Designing a nanobody against a MYND-type domain-containing protein

The target is a MYND-type domain-containing protein from Sordariales, possibly a single domain of it. The site combines glutamate-rich helices with a cysteine-containing loop.

Target sequence: MPPPDFTSPTVFQTFNTIPSTTTPTPPSETYYLLAEIKENLSLTRPTLICSDLSSTSFALTWSDLHASPHASDVDFKGLGLKKGNCILLPNAKRTDSSDEVKQGKVVIPGAKDEWEAQSGLRVIPGKLAKVVEVGQDWEFVIEEGEGKCGNCGKEGGEEDLAKCTGCRGVGYCSKECQVEAWTEGGHKSACKIIKSFKEIWP

Starting nanobody: QVQLVESGGGLVQPGGSLRLSCVASGFTFSLSEMNWFRQAPGKEREFVAGVSRGGKSTYYADSVKGRFTVSRDDAKNTVYLQMNSLKPEDTGVYYCKREGKRPELELWGQGTQVTVSS

Modelled complex:
Amino acid sequence: MPPPDFTSPTVFQTFNTIPSTTTPTPPSETYYLLAEIKENLSLTRPTLICSDLSSTSFALTWSDLHASPHASDVDFKGLGLKKGNCILLPNAKRTDSSDEVKQGKVVIPGAKDEWEAQSGLRVIPGKLAKVVEVGQDWEFVIEEGEGKCGNCGKEGGEEDLAKCTGCRGVGYCSKECQVEAWTEGGHKSACKIIKSFKEIWP
Amino acid sequence: QVQLVESGGGLVQPGGSLRLSCVASGFTFSLSEMNWFRQAPGKEREFVAGVSRGGKSTYYADSVKGRFTVSRDDAKNTVYLQMNSLKPEDTGVYYCKREGKRPELELWGQGTQVTVSS
């Protein structure tokens, strides 16, 4: 399935537009918070600083029903939660501002080993600008990746063009073209994003 | 935003030169085939020059062969049109186009004016 419309502010929201934890739940249609990880500030508590589509910075933290989570409880490396990658959170809510906390935060609900399943948190490898670029022009990316070599543009059918084993969205007429696109043509970053989108919206 | 922005147009004497640029944003430029078109007042848009994905092939209208050179720089998301030996007949608005397999995937810039006047 194609990804949702990356240009829709009702589908792809920002920290300031998502509902708070205390407001009524919006209609059942899924929305997303998409943001780039800028810093990992996890000393004792797991905390990431993220920047959204409006360049608003916010804190992403984790909760646990039984105990306050420690930073070591989150597998940042294994999940790809690092500076320069993006998070995608369906139906995210923010905490309200208060006298003690001037800016709210986003809290991943759940318990250790259940956070991704309960929150729907996904990680997209790549910077926000590149993720949006691929998403907002998805039909062009997919359709122009078929029937022509992704590096040199030589036309060919399925028998003449070998699809990238990673994303399967772009075909190549030779191994040399595939290597050149990967190293010089920018497919390395786009490939991971295309693969992620196909896994998130199969 | 998915867009193309042309620049480099202007007024020039016959025999002169101009270099047009078209900067792309918001899409995967390396997958694109990029073309230049032009439109003189009262006439239809006509193909001028084009460059394939990866820059392996270039194409020219007969009226500009030998005088114009199209190229691309994928690191800068930019396609260029070097126009030499300009003639009054080259006057018009020059448009950059991203080709697509369907009309809905085609993208046009806003155009840049080139005027060749003695």
């Amino acid at each position: 399935m194609p990804p949702p419309d990356f240009t829709s502010p009702t589908v792809f929201q920002t920290f300031n537009t998502i509902p708070s934890t205390t407001t009524p739940t919006p209609p059942s249609e899924t929305y997303y918070l998409l943001a780039e990880i800028k810093e990992n500030l996890s000393l004792t508590r797991p905390t990431l600083i993220c920047s959204d589509l409006s360049s608003t910075s916010f804190a992403l933290t984790w909760s646990d029903l039984h105990a306050s989570p420690h930073a070591s409880d989150v597998d940042f490396k294994g999940l790809g939660l690092k500076k320069g990658n993006c998070i995608l959170l369906p139906n995210a809510k923010r905490t309200d501002s208060s006298d003690e906390v001037k800016q709210g935060k986003v809290v991943i609900p759940g318990a250790k080993d259940e956070w991704e399943a309960q929150s729907g948190l996904r990680v997209i490898p790549g910077k926000l600008a590149k993720v949006v670029e691929v998403g907002q022009d998805w039909e062009f990316v997919i359709e122009e990746g078929e029937g022509k070599c992704g590096n040199c543009g030589k036309e060919g059918g399925e028998e003449d063009l070998a699809k990238c084993t990673g994303c399967r969205g772009v075909g190549y007429c030779s191994k040399e073209c595939q290597v050149e696109a990967w190293t010089e043509g920018g497919h390395k970053s786009a490939c991971k994003i295309i693969k992620s989108f196909k896994e998130i919206w199969p | 935003q998915v867009q193309l922005v042309e620049s480099g147009g202007g007024l020039v004497q016959p025999g002169g030169s101009l270099r047009l640029s078209c900067v792309a944003s918001g899409f995967t430029f390396s997958l694109s085939e990029m073309n230049w078109f032009r439109q003189a007042p009262g006439k239809e848009r006509e193909f001028v020059a084009g460059v394939s994905r990866g820059g392996k092939s270039t194409y020219y209208a007969d009226s500009v062969k030998g005088r114009f050179t199209v190229s691309r720089d994928d690191a800068k998301n930019t396609v260029y049109l070097q126009m030499n030996s300009l003639k009054p007949e080259d006057t018009g608005v020059y448009y950059c186009k991203r080709e697509g397999k369907r009309p809905e995937l085609e993208l046009w810039g806003q155009g840049t004016q080139v005027t060749v006047s003695s």

All structures and binding outcomes here come from computation, and none has been measured. Numbering runs sequentially along each chain rather than by an antibody scheme. Each step makes substitutions in the current lead, the best binder so far, within its binding loops CDR1, CDR2 and CDR3.

1. Binder Leu31 (CDR1) rests on target Val141 and Gly150, and Leu105 (CDR3) on target Glu139, Phe140 and Glu143. Does binding improve with Leu31 to Val and Leu105 to Tyr? Result: No, it is predicted to be far worse. No reliable placement emerges, so contacts cannot explain the loss.

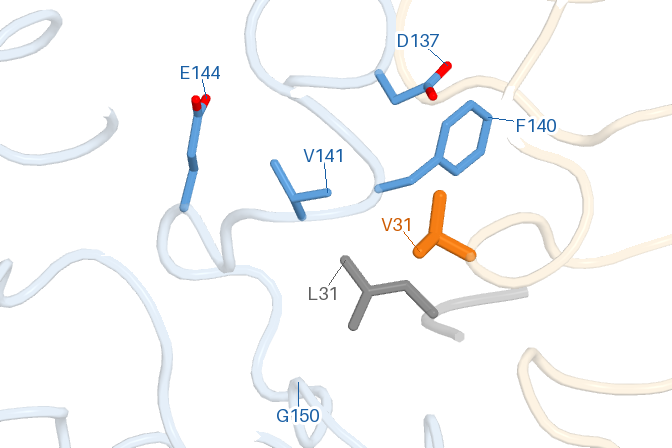
Leu31 to Val near target Val141 and Gly150, with the old side chain gray, the new one orange and target residues blue. Only one of the repeated predictions is pictured each time, with dashes for its possible hydrogen bonds; the text follows the consensus of the predictions, so the two can differ.

2. Binder Glu33 (CDR1) has no steady contact, and Gly54 (CDR2) grazes target Asn151. Which way does binding move with Glu33 to Asp and Gly54 to Asn? Result: Predicted binding stays about level, and neither substitution is kept. Asp33 brushes target Lys148 and Gly153, while Asn54 hydrogen-bonds to the backbone of target Asn151. Hydrogen bonds lost elsewhere may cancel the gains.

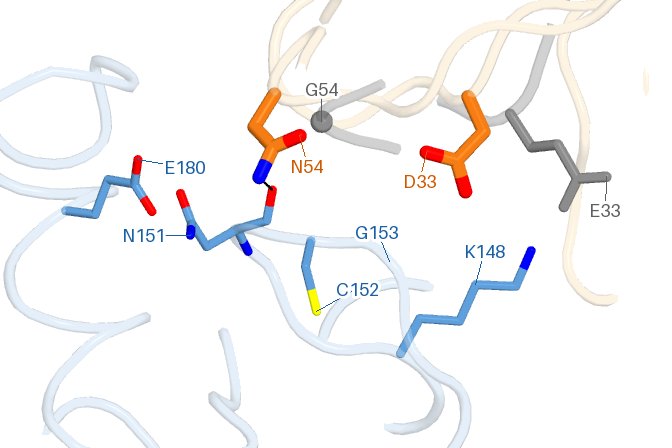
Gly54 to Asn and Glu33 to Asp near target Lys148, Asn151 and Gly153.

3. Binder Arg102 (CDR3) forms salt bridges with target Glu139 and Glu143, while Glu33 still lacks a partner. Is it true that Glu33 to Asp and Arg102 to Lys would cost binding? Result: False; predicted binding improves, and this becomes the current lead. Lys102 keeps those bridges, and Asp33 pairs with target Lys148, which may outweigh its closeness to negatively charged target Glu144.

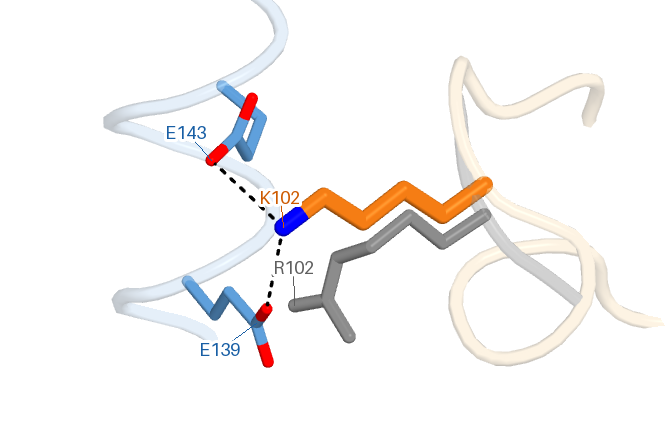
Arg102 to Lys beside target Glu139 and Glu143.

4. Binder Lys56 (CDR2) touches target Cys152 and pairs with target Glu180; Leu31 sits on target Val141 and Gly150. Would a variant with Leu31 to Tyr and Lys56 to His beat the current lead? Result: Probably not; it is predicted to fall far short. Its position on the target is uncertain, though crowding at 31 or lost charge at 56 could be responsible.

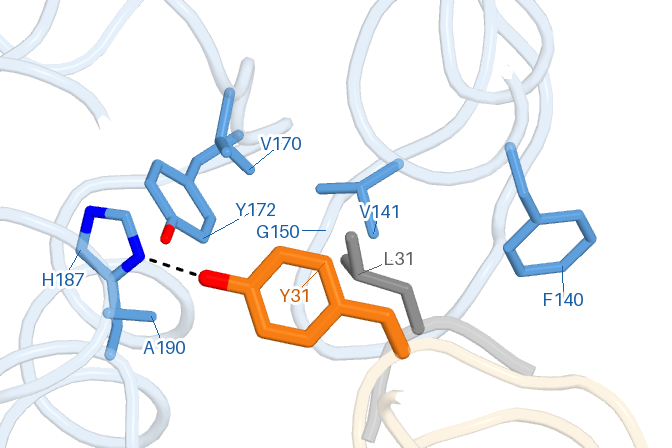
Leu31 to Tyr among target Phe140, Val141, Gly150 and Val170.

5. The backbone of binder Gly26 (CDR1) hydrogen-bonds to target Gln136, and Leu105 covers target Glu139, Phe140 and Glu143. Which binds more strongly, the current lead or Gly26 to Tyr with Leu105 to Asn? Result: The lead is predicted to be stronger. Tyr26 makes only glancing contact and loses the backbone bond. Asn105 hydrogen-bonds to target Glu143, but a polar amide probably suits target Phe140 less well than leucine.

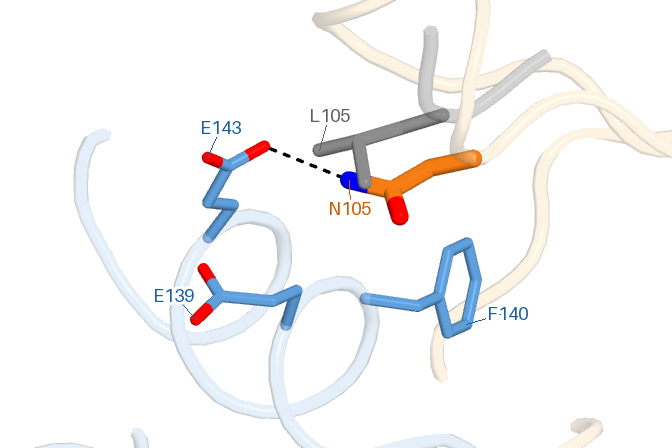
Leu105 to Asn beside target Glu139, Phe140 and Glu143.

6. Binder Ser32 (CDR1) touches target Phe140. Arg53 (CDR2) forms a salt bridge with target Glu144 and lies along the target's Lys148 to Gly153 loop. Does binding improve with Ser32 to Ala and Arg53 to Trp? Result: No, the prediction is far worse. Ala32 keeps its contact, but Trp53 covers less of the loop and cannot form the bridge, a likely cause.

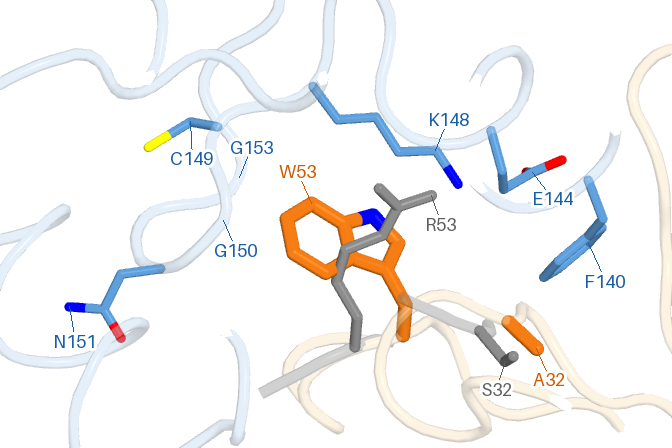
Arg53 to Trp and Ser32 to Ala near target Phe140, Glu144 and Lys148.

7. Binder Phe27 (CDR1) leans on target Asp137, and Gly100 (CDR3) skims target Phe140 and Glu144. Which way does binding move with Phe27 to Met and Gly100 to Ala? Result: Upward in the prediction, and both are carried forward. Met27 makes only light contact, while Ala100 settles against target Phe140 and binder Thr28 against target Val141. Better coverage of this hydrophobic patch may explain the gain.

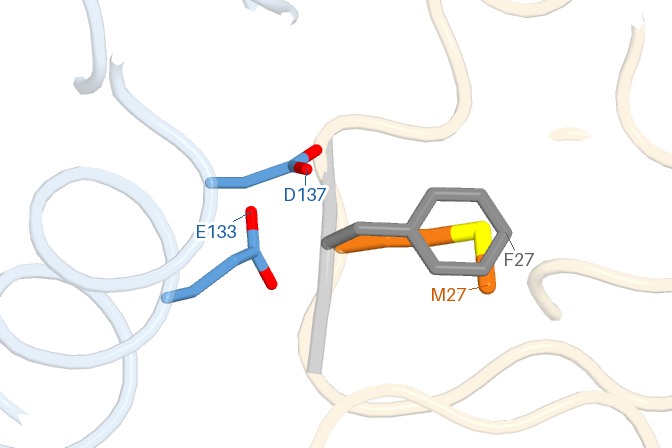
Phe27 to Met beside target Glu133 and Asp137.

8. Binder Met27 brushes target Glu133 and Asp137, and Lys102 pairs with target Glu139 and Glu143. Is it true that the reversions Met27 to Phe and Lys102 to Arg would cost binding? Result: True, predicted binding drops. Phe27 again leans on target Asp137 and Arg102 keeps the bridges, but neighboring binder Lys101 loses contacts, which may account for the decline.

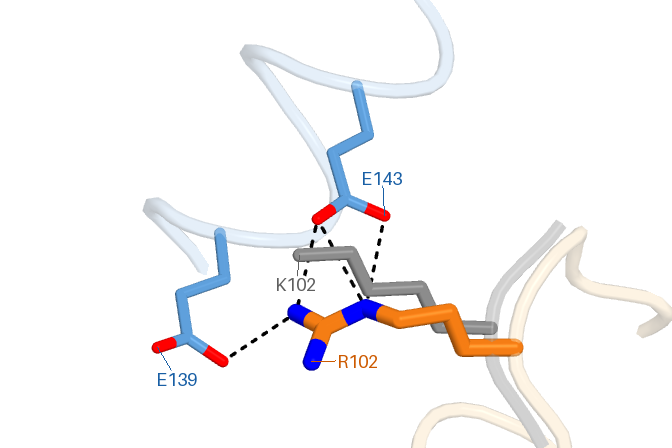
Lys102 to Arg beside target Glu139 and Glu143.

9. Binder Arg98 (CDR3) pairs with target Asp137 and, like Ala100, touches target Phe140. Would Arg98 to Ile with Ala100 to Asp beat the current lead? Result: Probably not; computed binding is far weaker. There is no dependable model of the complex, but removing a positive charge and adding a negative one probably suits this acidic helix poorly.

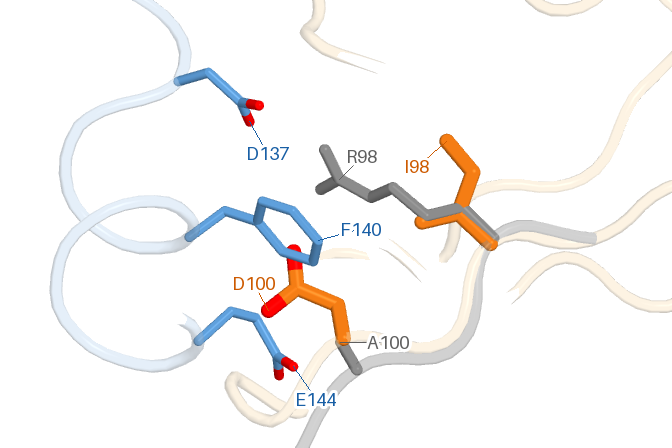
Ala100 to Asp and Arg98 to Ile, overlaid on the earlier design's pose, near target Asp137, Phe140 and Glu144.

10. Binder Met27 grazes target Glu133 and Asp137, while Leu31 rests on target Val141 and Gly150. Which binds more strongly, the current lead or Met27 to Tyr with Leu31 to Thr? Result: The lead, by a wide predicted margin. The variant cannot be placed with confidence; threonine may be too short and polar to replace leucine.

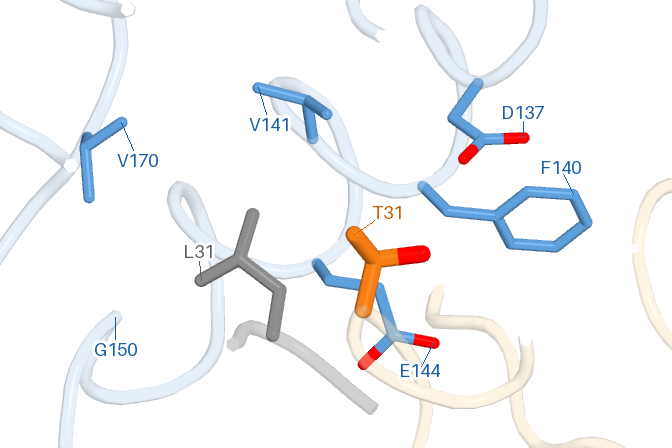
Leu31 to Thr among target Phe140, Val141 and Gly150.

11. Binder Ser30 (CDR1) skims target Gly150 and Gly185, and Arg53 engages target Glu144 and the adjoining loop. Does binding improve with Ser30 to Pro and Arg53 to Tyr? Result: No, it is modelled as far worse. Pro30 has no lasting contact. Tyr53 hydrogen-bonds to the backbone of target Cys149, apparently too little to replace the salt bridge.

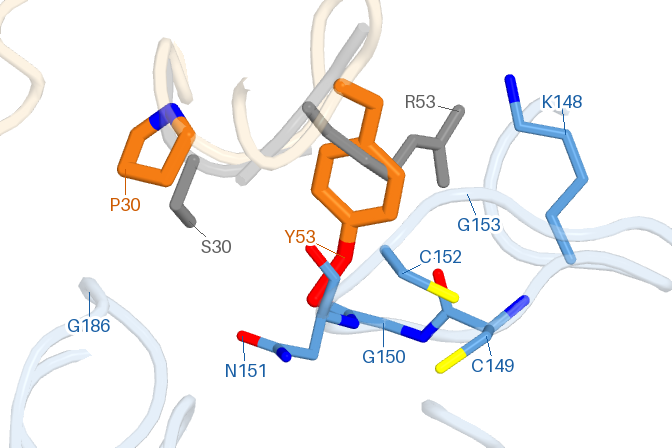
Arg53 to Tyr and Ser30 to Pro near target Cys149, Gly150 and Gly153.

12. Binder Lys102 pairs with target Glu139 and Glu143, and Leu105 lies on target Glu139 and Phe140. Which way does binding move with Lys102 to Ser and Leu105 to Ser? Result: Downward in the prediction. Ser102 hydrogen-bonds to target Glu143 and Ser105 still touches target Phe140, but the lost charge and nonpolar surface probably matter.

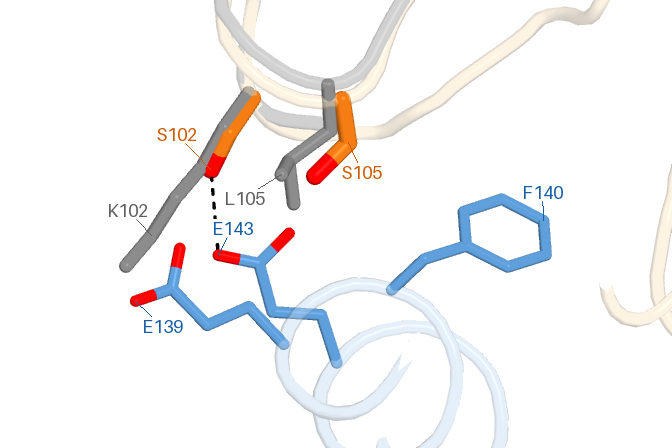
Leu105 to Ser and Lys102 to Ser beside target Glu139, Phe140 and Glu143.

13. Binder Arg53 spans target Glu144 and the loop, while Glu104 (CDR3) sits near like-charged target Glu139. Is it true that Arg53 to Gln and Glu104 to Tyr would cost binding? Result: True, and the predicted loss is large. Tyr104 trades repulsion for a hydrogen bond, but Gln53 bonds only to the backbone of target Gly150. Losing arginine's charge and reach probably dominates.

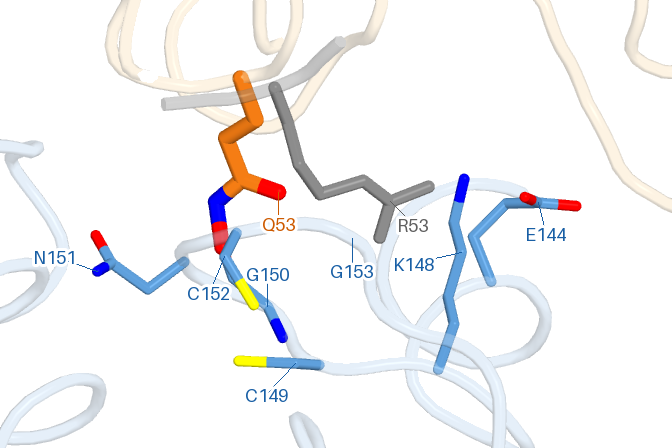
Arg53 to Gln near target Glu144, Lys148 and Gly150.

14. Binder Gly54 shares a backbone hydrogen bond with target Asn151. Lys101 (CDR3) lies against target Glu143 and Glu144 and bonds to the target backbone at Glu143 and Glu146. Would Gly54 to Asn with Lys101 to His beat the current lead? Result: Most likely; predicted binding improves, and both are kept. Asn54 rests on target Asn151 and bonds to its backbone. His101 meets target Gly147 and Lys148 and hydrogen-bonds to target Glu155. Broader contact with the loop may help, though neither substitution is tested alone.

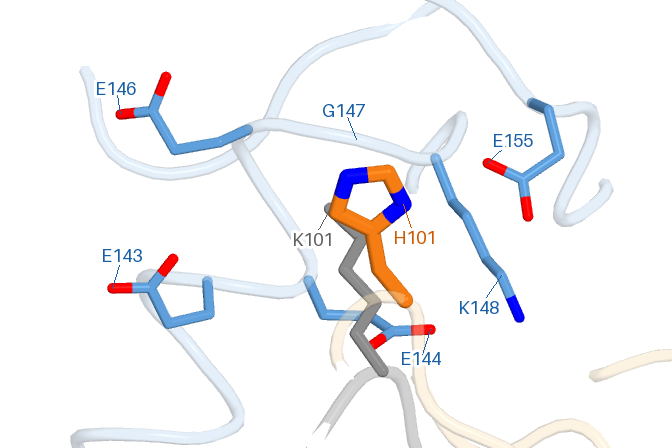
Lys101 to His near target Glu144, Gly147, Lys148 and Glu155.

15. Binder Asn54 holds target Asn151, and His101 contacts target Glu144, Gly147, Lys148 and Glu155. Which binds more strongly, the current lead or Asn54 to Tyr with His101 to Glu? Result: The lead is expected to be far stronger. No trustworthy binding arrangement appears; nearby target glutamates may repel Glu101, or Tyr54 may be too bulky.

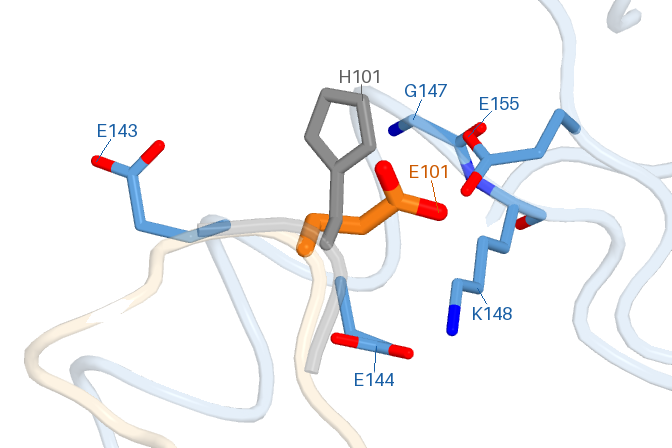
His101 to Glu, overlaid on the earlier design's pose, near target Glu144, Lys148 and Glu155.

16. Binder Arg53 pairs with target Glu144 and follows the loop, while Leu105 covers target Glu139, Phe140 and Glu143. Does binding improve with Arg53 to Pro and Leu105 to Phe? Result: No, it is predicted to be far worse. The complex is too uncertain to read, but proline removes the charge and may distort CDR2.

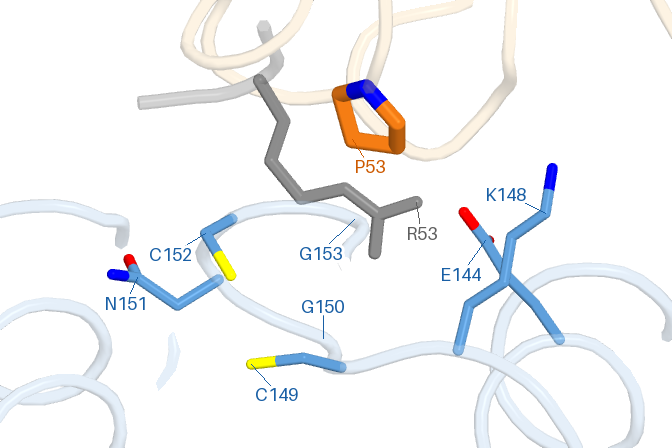
Arg53 to Pro near target Glu144, Lys148 and Cys149.

17. Binder Leu31 sits on target Val141 and Gly150, and Lys56 pairs with target Glu180. Which way does binding move with Leu31 to Val and Lys56 to Ile? Result: Sharply downward in the prediction. Val31 only grazes target Phe140, Glu144 and Gly150, and Ile56 merely brushes target Glu180. Looser packing and the missing salt bridge may both contribute.

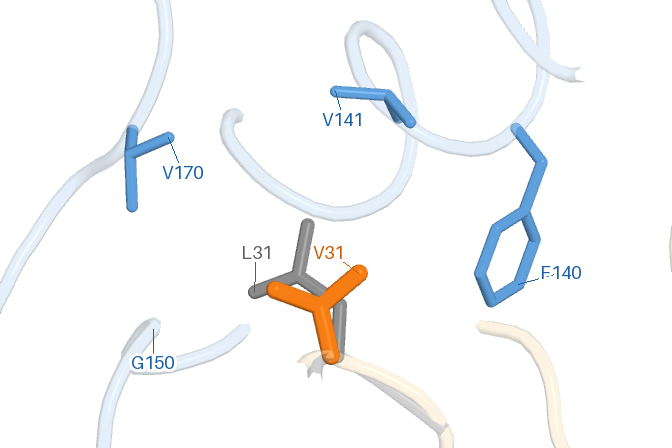
Leu31 to Val among target Phe140, Val141, Gly150 and Val170.

The best design comes from step 14 and is predicted to bind far better than the start. It carries Phe27 to Met, Glu33 to Asp, Gly54 to Asn, Gly100 to Ala, Lys101 to His and Arg102 to Lys.

Final nanobody: QVQLVESGGGLVQPGGSLRLSCVASGMTFSLSDMNWFRQAPGKEREFVAGVSRNGKSTYYADSVKGRFTVSRDDAKNTVYLQMNSLKPEDTGVYYCKREAHKPELELWGQGTQVTVSS

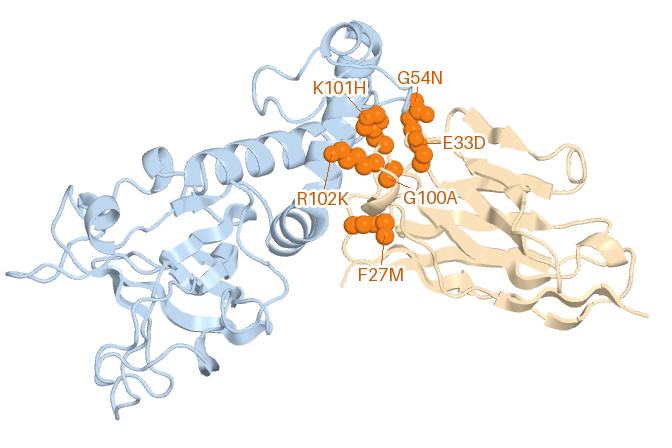
The final complex, with the target pale blue, the binder pale orange and side chains that differ from the start as orange spheres.

The predictions favor positive binder side chains facing the target's acids: Arg53 at Glu144, Lys56 at Glu180, Arg98 at Asp137 and Lys102 at Glu143. They also favor aliphatic cover of the target's hydrophobic patch, with Leu31 on Val141, and Ala100 and Leu105 on Phe140. Along the target loop they prefer polar partners: Asp33 for Lys148, Asn54 for Asn151 and His101 for Glu155.

Because substitutions come in pairs, individual roles are inferred. The most consistent evidence concerns binder Leu31 and Arg53, since every variant replacing either is predicted to be far worse. The predictions also argue against polar or aromatic replacements for binder Leu105, and against acids at binder positions 100 and 101.